# A helical minibinder against a DUF4166 domain

The binder covers a largely hydrophobic surface on a DUF4166 domain-containing protein from Burkholderiales. One side is a helix bearing a tryptophan, with arginines nearby. The other is formed by strand residues and a proline-containing loop that leads to a second tryptophan. The 93-residue minibinder meets this surface with its helices 2 and 3.

Target sequence: MRPPSLYETVLGARYAELAPAVQTFHCLTGAVTLHGEVETEPPATHLARVLAWCIRTPRAPTRGPIRITLNTAGTEEIWTRQFPRHTMRSTLSLHRGYLTERLGAVRLFFSLEANHAVLRMRLEGLRFLGIPCPAWLRPAVLAEESGDGDRFHFNVRASLPLLGVVAAYRGYLDLTTMERE

Starting binder: GLTAKERTIKALKLAIALVEEILENANEETDKDEIDIPKLLHKLLKKLLKKVKKAPETDGDLFWIGYFFAGSFLVNIADADPERYRKVMARNN

Folding the sequences together gives this model.
Amino acid sequence: MRPPSLYETVLGARYAELAPAVQTFHCLTGAVTLHGEVETEPPATHLARVLAWCIRTPRAPTRGPIRITLNTAGTEEIWTRQFPRHTMRSTLSLHRGYLTERLGAVRLFFSLEANHAVLRMRLEGLRFLGIPCPAWLRPAVLAEESGDGDRFHFNVRASLPLLGVVAAYRGYLDLTTMERE
Amino acid sequence: GLTAKERTIKALKLAIALVEEILENANEETDKDEIDIPKLLHKLLKKLLKKVKKAPETDGDLFWIGYFFAGSFLVNIADADPERYRKVMARNN
Repeated sequence: MRPPSLYETVLGARYAELAPAVQTFHCLTGAVTLHGEVETEPPATHLARVLAWCIRTPRAPTRGPIRITLNTAGTEEIWTRQFPRHTMRSTLSLHRGYLTERLGAVRLFFSLEANHAVLRMRLEGLRFLGIPCPAWLRPAVLAEESGDGDRFHFNVRASLPLLGVVAAYRGYLDLTTMERE
Repeated sequence: GLTAKERTIKALKLAIALVEEILENANEETDKDEIDIPKLLHKLLKKLLKKVKKAPETDGDLFWIGYFFAGSFLVNIADADPERYRKVMARNN
């Protein structure tokens, strides 16, 4: 009997409503590498480019291969996303019913929902070095995951008031490319 | 401990010192993106420092913005280029 994944824990009974590829992906354990394709969009404004540089998110418009390595360690998942020209590392965990993602000094707090087999992640809060972001500065985040056969699709877009899009990427991972370490 | 204003000023001063060091050591082979962005950040940090110094202690949102920009950059460089980070921190105490 395996322990539930972070996503299973947050979604509870609604997890089973997700597309099969999404369910398979979020139940992977250990150190796993998957390959796919990704398209990245550059930041919308000069200030958004500065911010993306400061927080190490993709800045160049690219289309090409992506490699994602997942490492599940106890109550955390470490994600290493290797974009064509950029590597992004984050740590996922649980906090009081939220799925949290730590990206550098930023901690994001997500609620999850299942909607017509699609996983939607809604940003409920953001902390920088433990300090809560004022509500009017909170990013607008689109984060959706879906399935198409053996393909796990993702679509992420984060924008800030007045700055516009800071980070945007979409693509898929091919579950048949899975490599275990 | 430090107030929000005080820690924000400290972070901004350190971030300015660090970006100045990056700009001093840029060369002709450096990606244009890697030169232009630090120049923009430098201007932003200097403007933020000026505004933060003049702001009343109650301007928590301004202090959050200043701390976020300065702190994000400092954390990024501490991770990506720890030798440069340590060098600049030693010079600025």

All structures and outcomes here are computed predictions, and none has been checked by experiment. Each design is made from the best one so far, the incumbent, and compared with it. Substitutions are always in the binder.

## Helix 3 and the hydrophobic patch

What Phe73 to Tyr with Ala80 to Phe does, basically, is reduce predicted binding sharply. Tyr73 lies against the target's Trp53 and Cys54, as Phe73 does, while Phe80 rests on target Arg56, which alanine only grazes. A poorly accommodated hydroxyl or crowding of the arginine could be responsible, but the two substitutions cannot be separated.

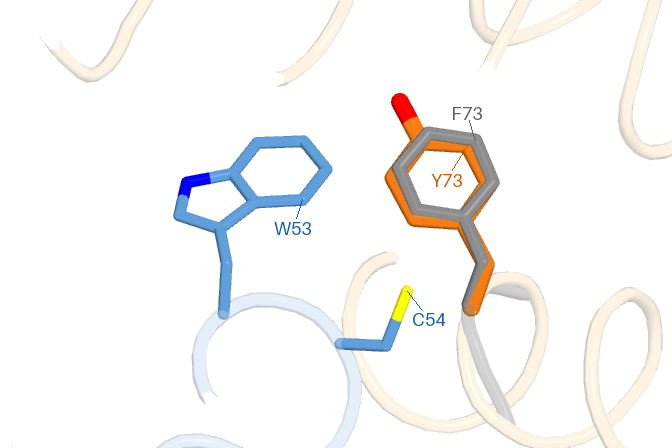
Phe73 to Tyr beside target Trp53 and Cys54, with the old side chain gray, the new one orange and the target's residues blue. In every panel, a dashed line is a polar contact in that particular model; the discussion ignores those that don't recur across predictions.

With Ser72 to Glu applied, predicted binding is greatly reduced. Serine sits against target Phe128. Glutamate keeps that contact and reaches target Ile55, and binder Phe68 picks up target Val106. The added contacts probably cannot repay the cost of placing a charge among nonpolar side chains.

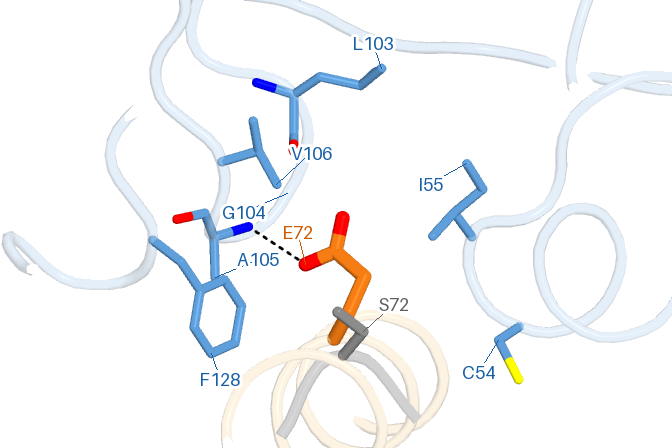
Ser72 to Glu, with surrounding target residues including Ile55, Val106 and Phe128.

Asp61 to Met with Val75 to Leu is likely a major setback. In the incumbent, Asp61 touches target Pro134 and hydrogen-bonds to target Trp136, while Val75 meets target Ala105. The variant has no reliable predicted binding position, so its contacts cannot be read. Methionine gives up the carboxylate and leucine needs more room, and either might matter.

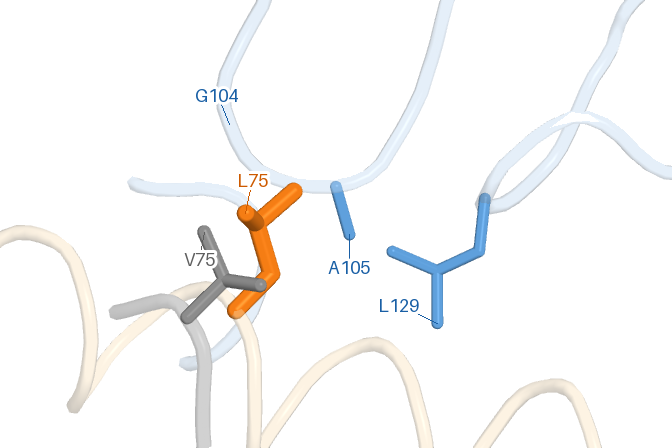
Val75 to Leu near target Gly104, Ala105 and Leu129.

Prediction places Ile65 to Val with Ser72 to Gly far below the incumbent. The shorter valine loses isoleucine's contact with target Leu137, and glycine only brushes target Ala105, Phe128 and Leu129. Binder Asp61 also loses its hold on target Pro134 and Trp136, although binder Glu34 and Phe68 gain contacts. Thinner packing and glycine's tendency to loosen a helix are both plausible causes.

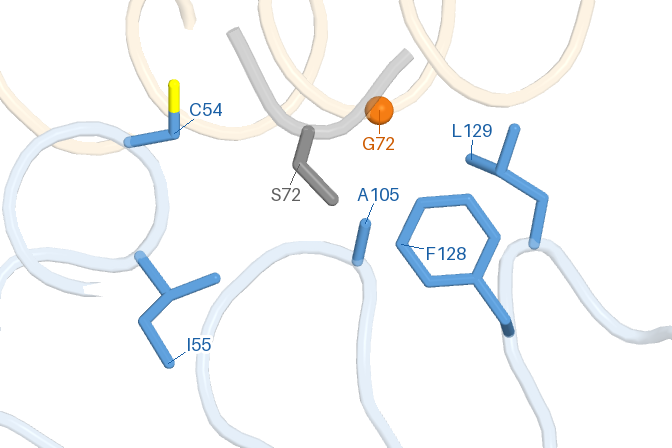
Ser72 to Gly among target Cys54, Ile55, Ala105, Phe128 and Leu129.

What the Trp64 to Tyr variant does to predicted binding is reduce it. Tryptophan lies against the target's Leu126, Phe128, Ile131 through Pro134, and Leu137, and hydrogen-bonds to the backbone of Ile131 and Pro132. Tyrosine no longer reaches Leu126 or Phe128 and keeps only the bond to Ile131. Binder Ile65 also slips off target Leu137. A single ring seems too small for this pocket.

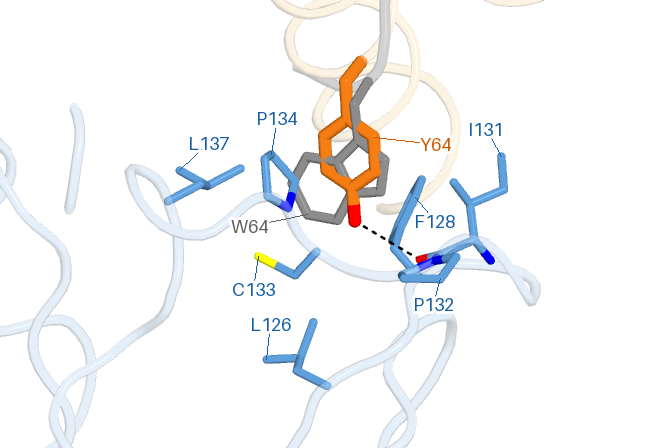
Trp64 to Tyr beside target Leu126, Phe128, Ile131 through Pro134, and Leu137.

Asp61 to Glu, in effect, cuts predicted binding steeply. Glutamate preserves the charge and the hydrogen bond to target Trp136 but leaves target Pro134. Binder Trp64 loses its bond to the backbone of target Ile131, and binder Ile65 trades target Leu137 for Trp136. One extra methylene apparently unsettles this whole end of the helix.

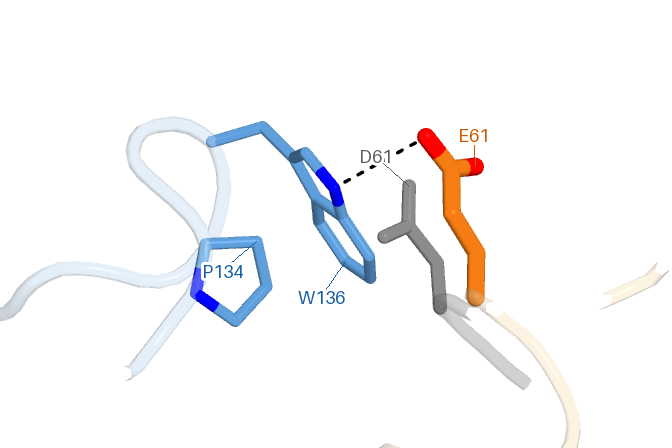
Asp61 to Glu next to target Pro134 and Trp136.

With Phe69 to His and Gly71 to Glu applied, binding is expected to be much weaker. In the incumbent, Phe69 rests on target Leu51 and Gly71 just skims target Phe128. The variant cannot be placed on the target with confidence. Both substitutions bring polar groups to a greasy surface, which may explain the result, though neither can be singled out.

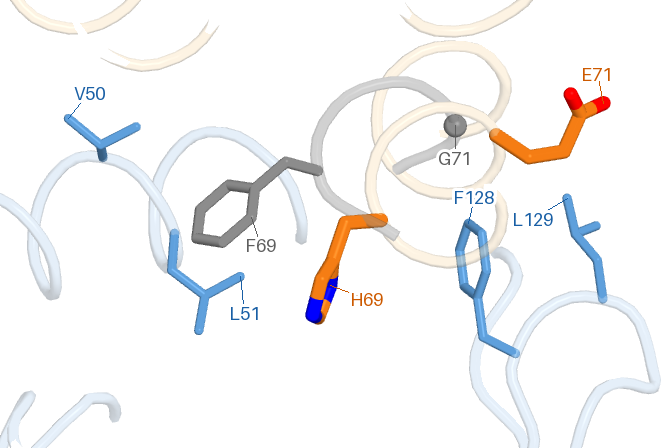
Phe69 to His and Gly71 to Glu, overlaid on the incumbent's pose near target Val50, Leu51, Phe128 and Leu129.

## Helix 2 and positions outside the interface

Leu41 to Trp is likely an improvement, and becomes the incumbent. Both side chains contact the target's Val50, Trp53 and Cys54, so the visible differences lie nearby. Binder Phe68 gains target Cys54, and binder Phe69 gains target Leu47 and Val50. Meanwhile, binder Ile37 leaves target Val50 and Trp53, and binder Pro38 leaves Trp53 too. The larger ring may favor a seating in which helix 3 packs better at some cost to helix 2.

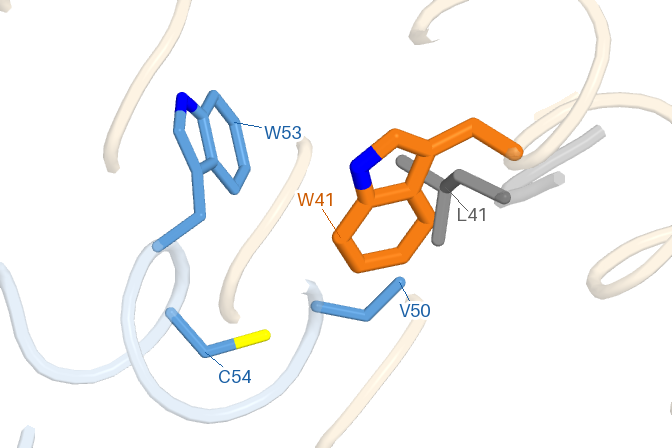
Leu41 to Trp beside target Val50, Trp53 and Cys54.

Asn25 to Asp ranks far below the incumbent in predicted binding. Neither residue at this helix 1 position makes lasting contact with the target, and the only change is that binder Leu44 gains target Leu47. The contacts do not explain the drop.

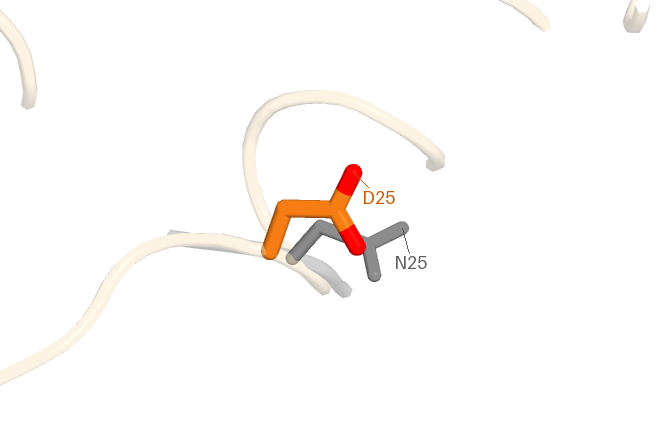
Asn25 to Asp, with no target residue near enough to show.

The effect of Lys47 to Ala on predicted binding is to lower it. This helix 2 position stays clear of the target as either lysine or alanine, so the interface offers no explanation.

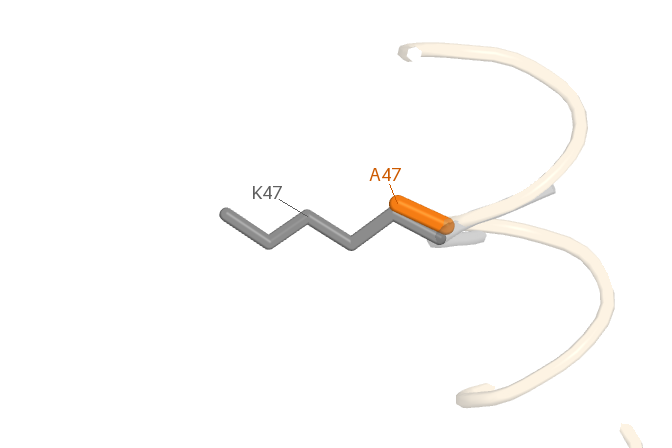
Lys47 to Ala, with no target residue within drawing distance.

What Pro38 to Phe with Leu45 to Ile does is boost predicted binding, and both substitutions are carried forward. Phe38 lies on target Trp53, which proline no longer reaches in the Trp41 design. Position 45 stays off the target with either residue. Binder Asp33 gains a salt bridge to target Arg59, binder Glu34 a hydrogen bond to Trp53, and binder Ile37 a contact with target Val50. Aromatic packing and the removal of a proline from a helix are attractive explanations, but Ile45 may also contribute.

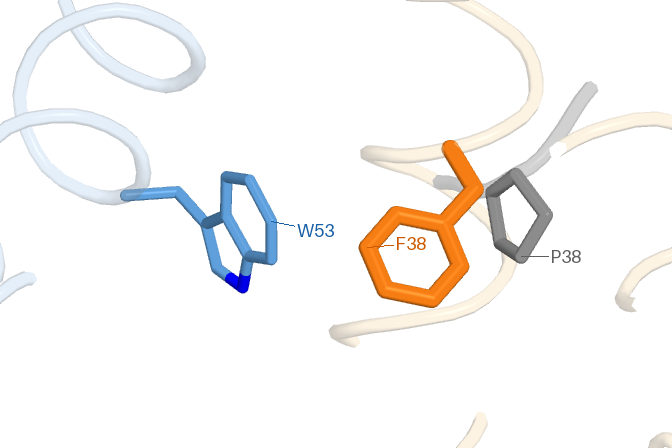
Pro38 to Phe next to target Trp53.

With Lys47 to Ala applied to this new incumbent, predicted binding is roughly maintained, and the lysine stays. Again, neither side chain engages the target. The earlier penalty evidently does not hold in every background, and alanine shows no benefit in either.

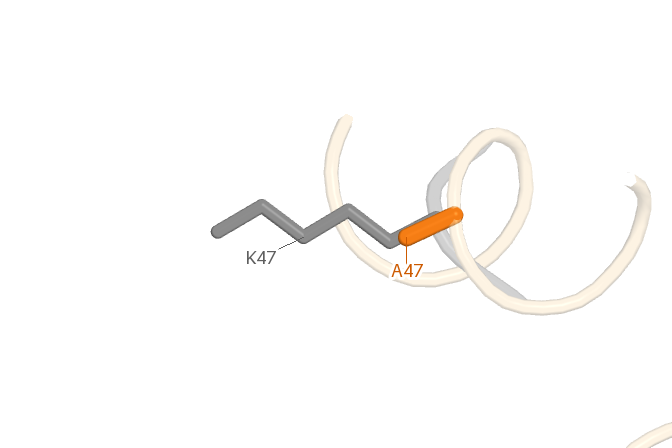
Lys47 to Ala, without any target residue close enough to draw.

## The loop pocket and the Trp53 helix

Trp64 to Tyr, now in the Phe38 background, is likely a setback. Tyrosine hydrogen-bonds to the backbone of target Phe128, Ile131 and Cys133, but again gives up tryptophan's packing against Leu126 and Phe128. Binder Asp61 loses target Pro134, and binder Phe68 loses target Ile55. Both tyrosine designs suggest that backbone hydrogen bonds cannot stand in for filling the pocket.

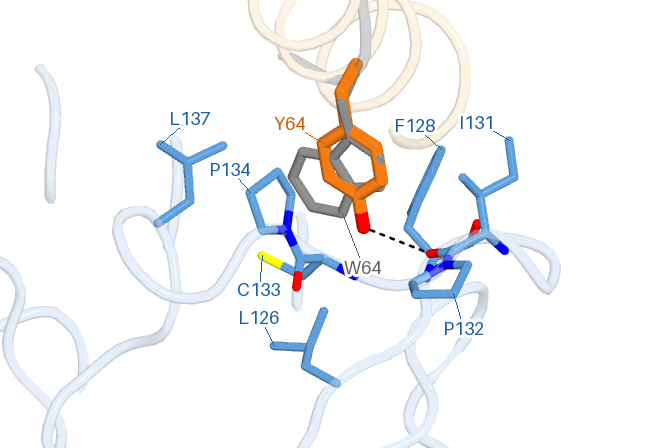
Trp64 to Tyr with target Leu126, Phe128, Ile131 through Pro134, and Leu137.

Prediction puts Trp41 to Leu above the incumbent, and this return to the starting residue is kept. In this background both side chains contact only target Val50, so the contacts leave the gain unexplained. Perhaps the bulk that helps alongside Pro38 and Leu45 becomes a burden once Phe38 and Ile45 are present.

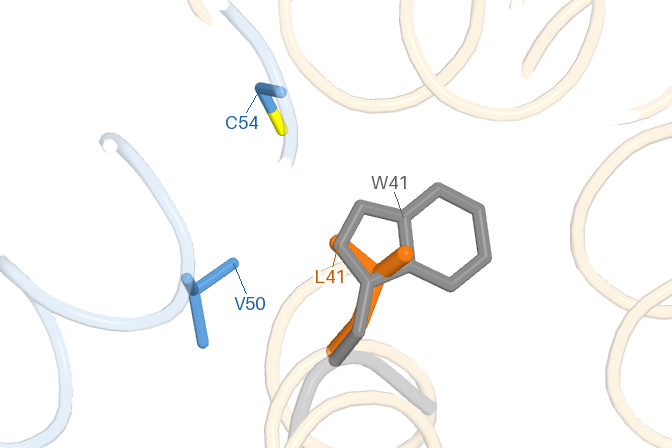
Trp41 to Leu near target Val50 and Cys54.

What the Asp61 to Glu and Asn76 to Val variant does to predicted binding is reduce it drastically. In the incumbent, Asp61 holds target Pro134 and Trp136, and Asn76 hydrogen-bonds to target Arg56 and the backbone of Trp53 and Cys54. No dependable complex emerges for the variant. Valine's side chain cannot make those bonds, but Glu61 already fares very poorly alone, so the share due to Val76 is unknown.

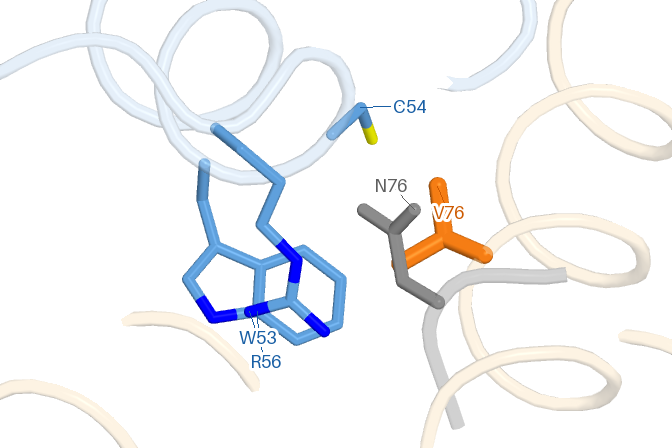
Asn76 to Val beside target Trp53, Cys54 and Arg56.

## The whole interface

The best design differs from the start by Pro38 to Phe and Leu45 to Ile. It ranks far above the start in predicted binding, and its interface is modelled with confidence.

Final binder: GLTAKERTIKALKLAIALVEEILENANEETDKDEIDIFKLLHKLIKKLLKKVKKAPETDGDLFWIGYFFAGSFLVNIADADPERYRKVMARNN

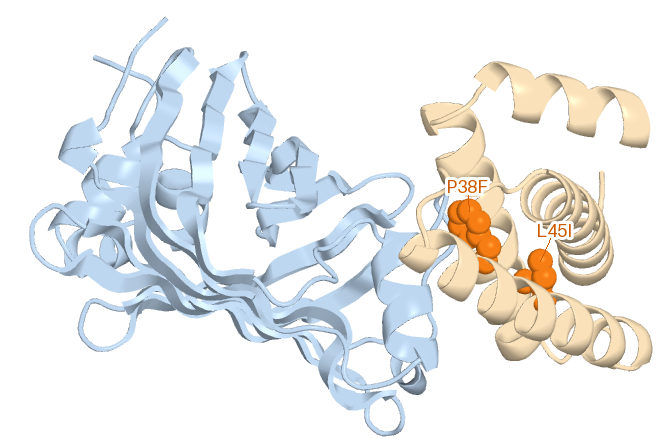
The final complex, with the target pale blue, the binder pale orange and the side chains that differ from the start as orange spheres.

The predictions favor a hydrophobic helix 3 with well-fitted polar residues at its ends. Binder Trp64 fills the pocket by target Leu126, Phe128 and Pro132, and the short Asp61 bonds to target Trp136. Binder Ile65, Tyr67, Phe68 and Phe69 cover the nonpolar center, where position 72 does best as a small, uncharged serine. At the other end, binder Asn76 bonds to the target backbone and Asp79 pairs with target Arg56.

On helix 2, they favor acidic Asp33 facing target Arg49 and Arg59, and nonpolar Ile37 and Phe38 joining Phe73 and Ile77 of helix 3 around target Trp53. The evidence for Phe38 comes only together with Ile45, and with that pair present, leucine suits position 41 better than tryptophan.

The predictions argue against a smaller ring at 64, a longer acid at 61, a charge at 72 and, for reasons the contacts do not reveal, aspartate at 25. Polar residues at 69 and 71, glycine at 72 and valine at 76 also look risky, though each is seen only alongside another substitution.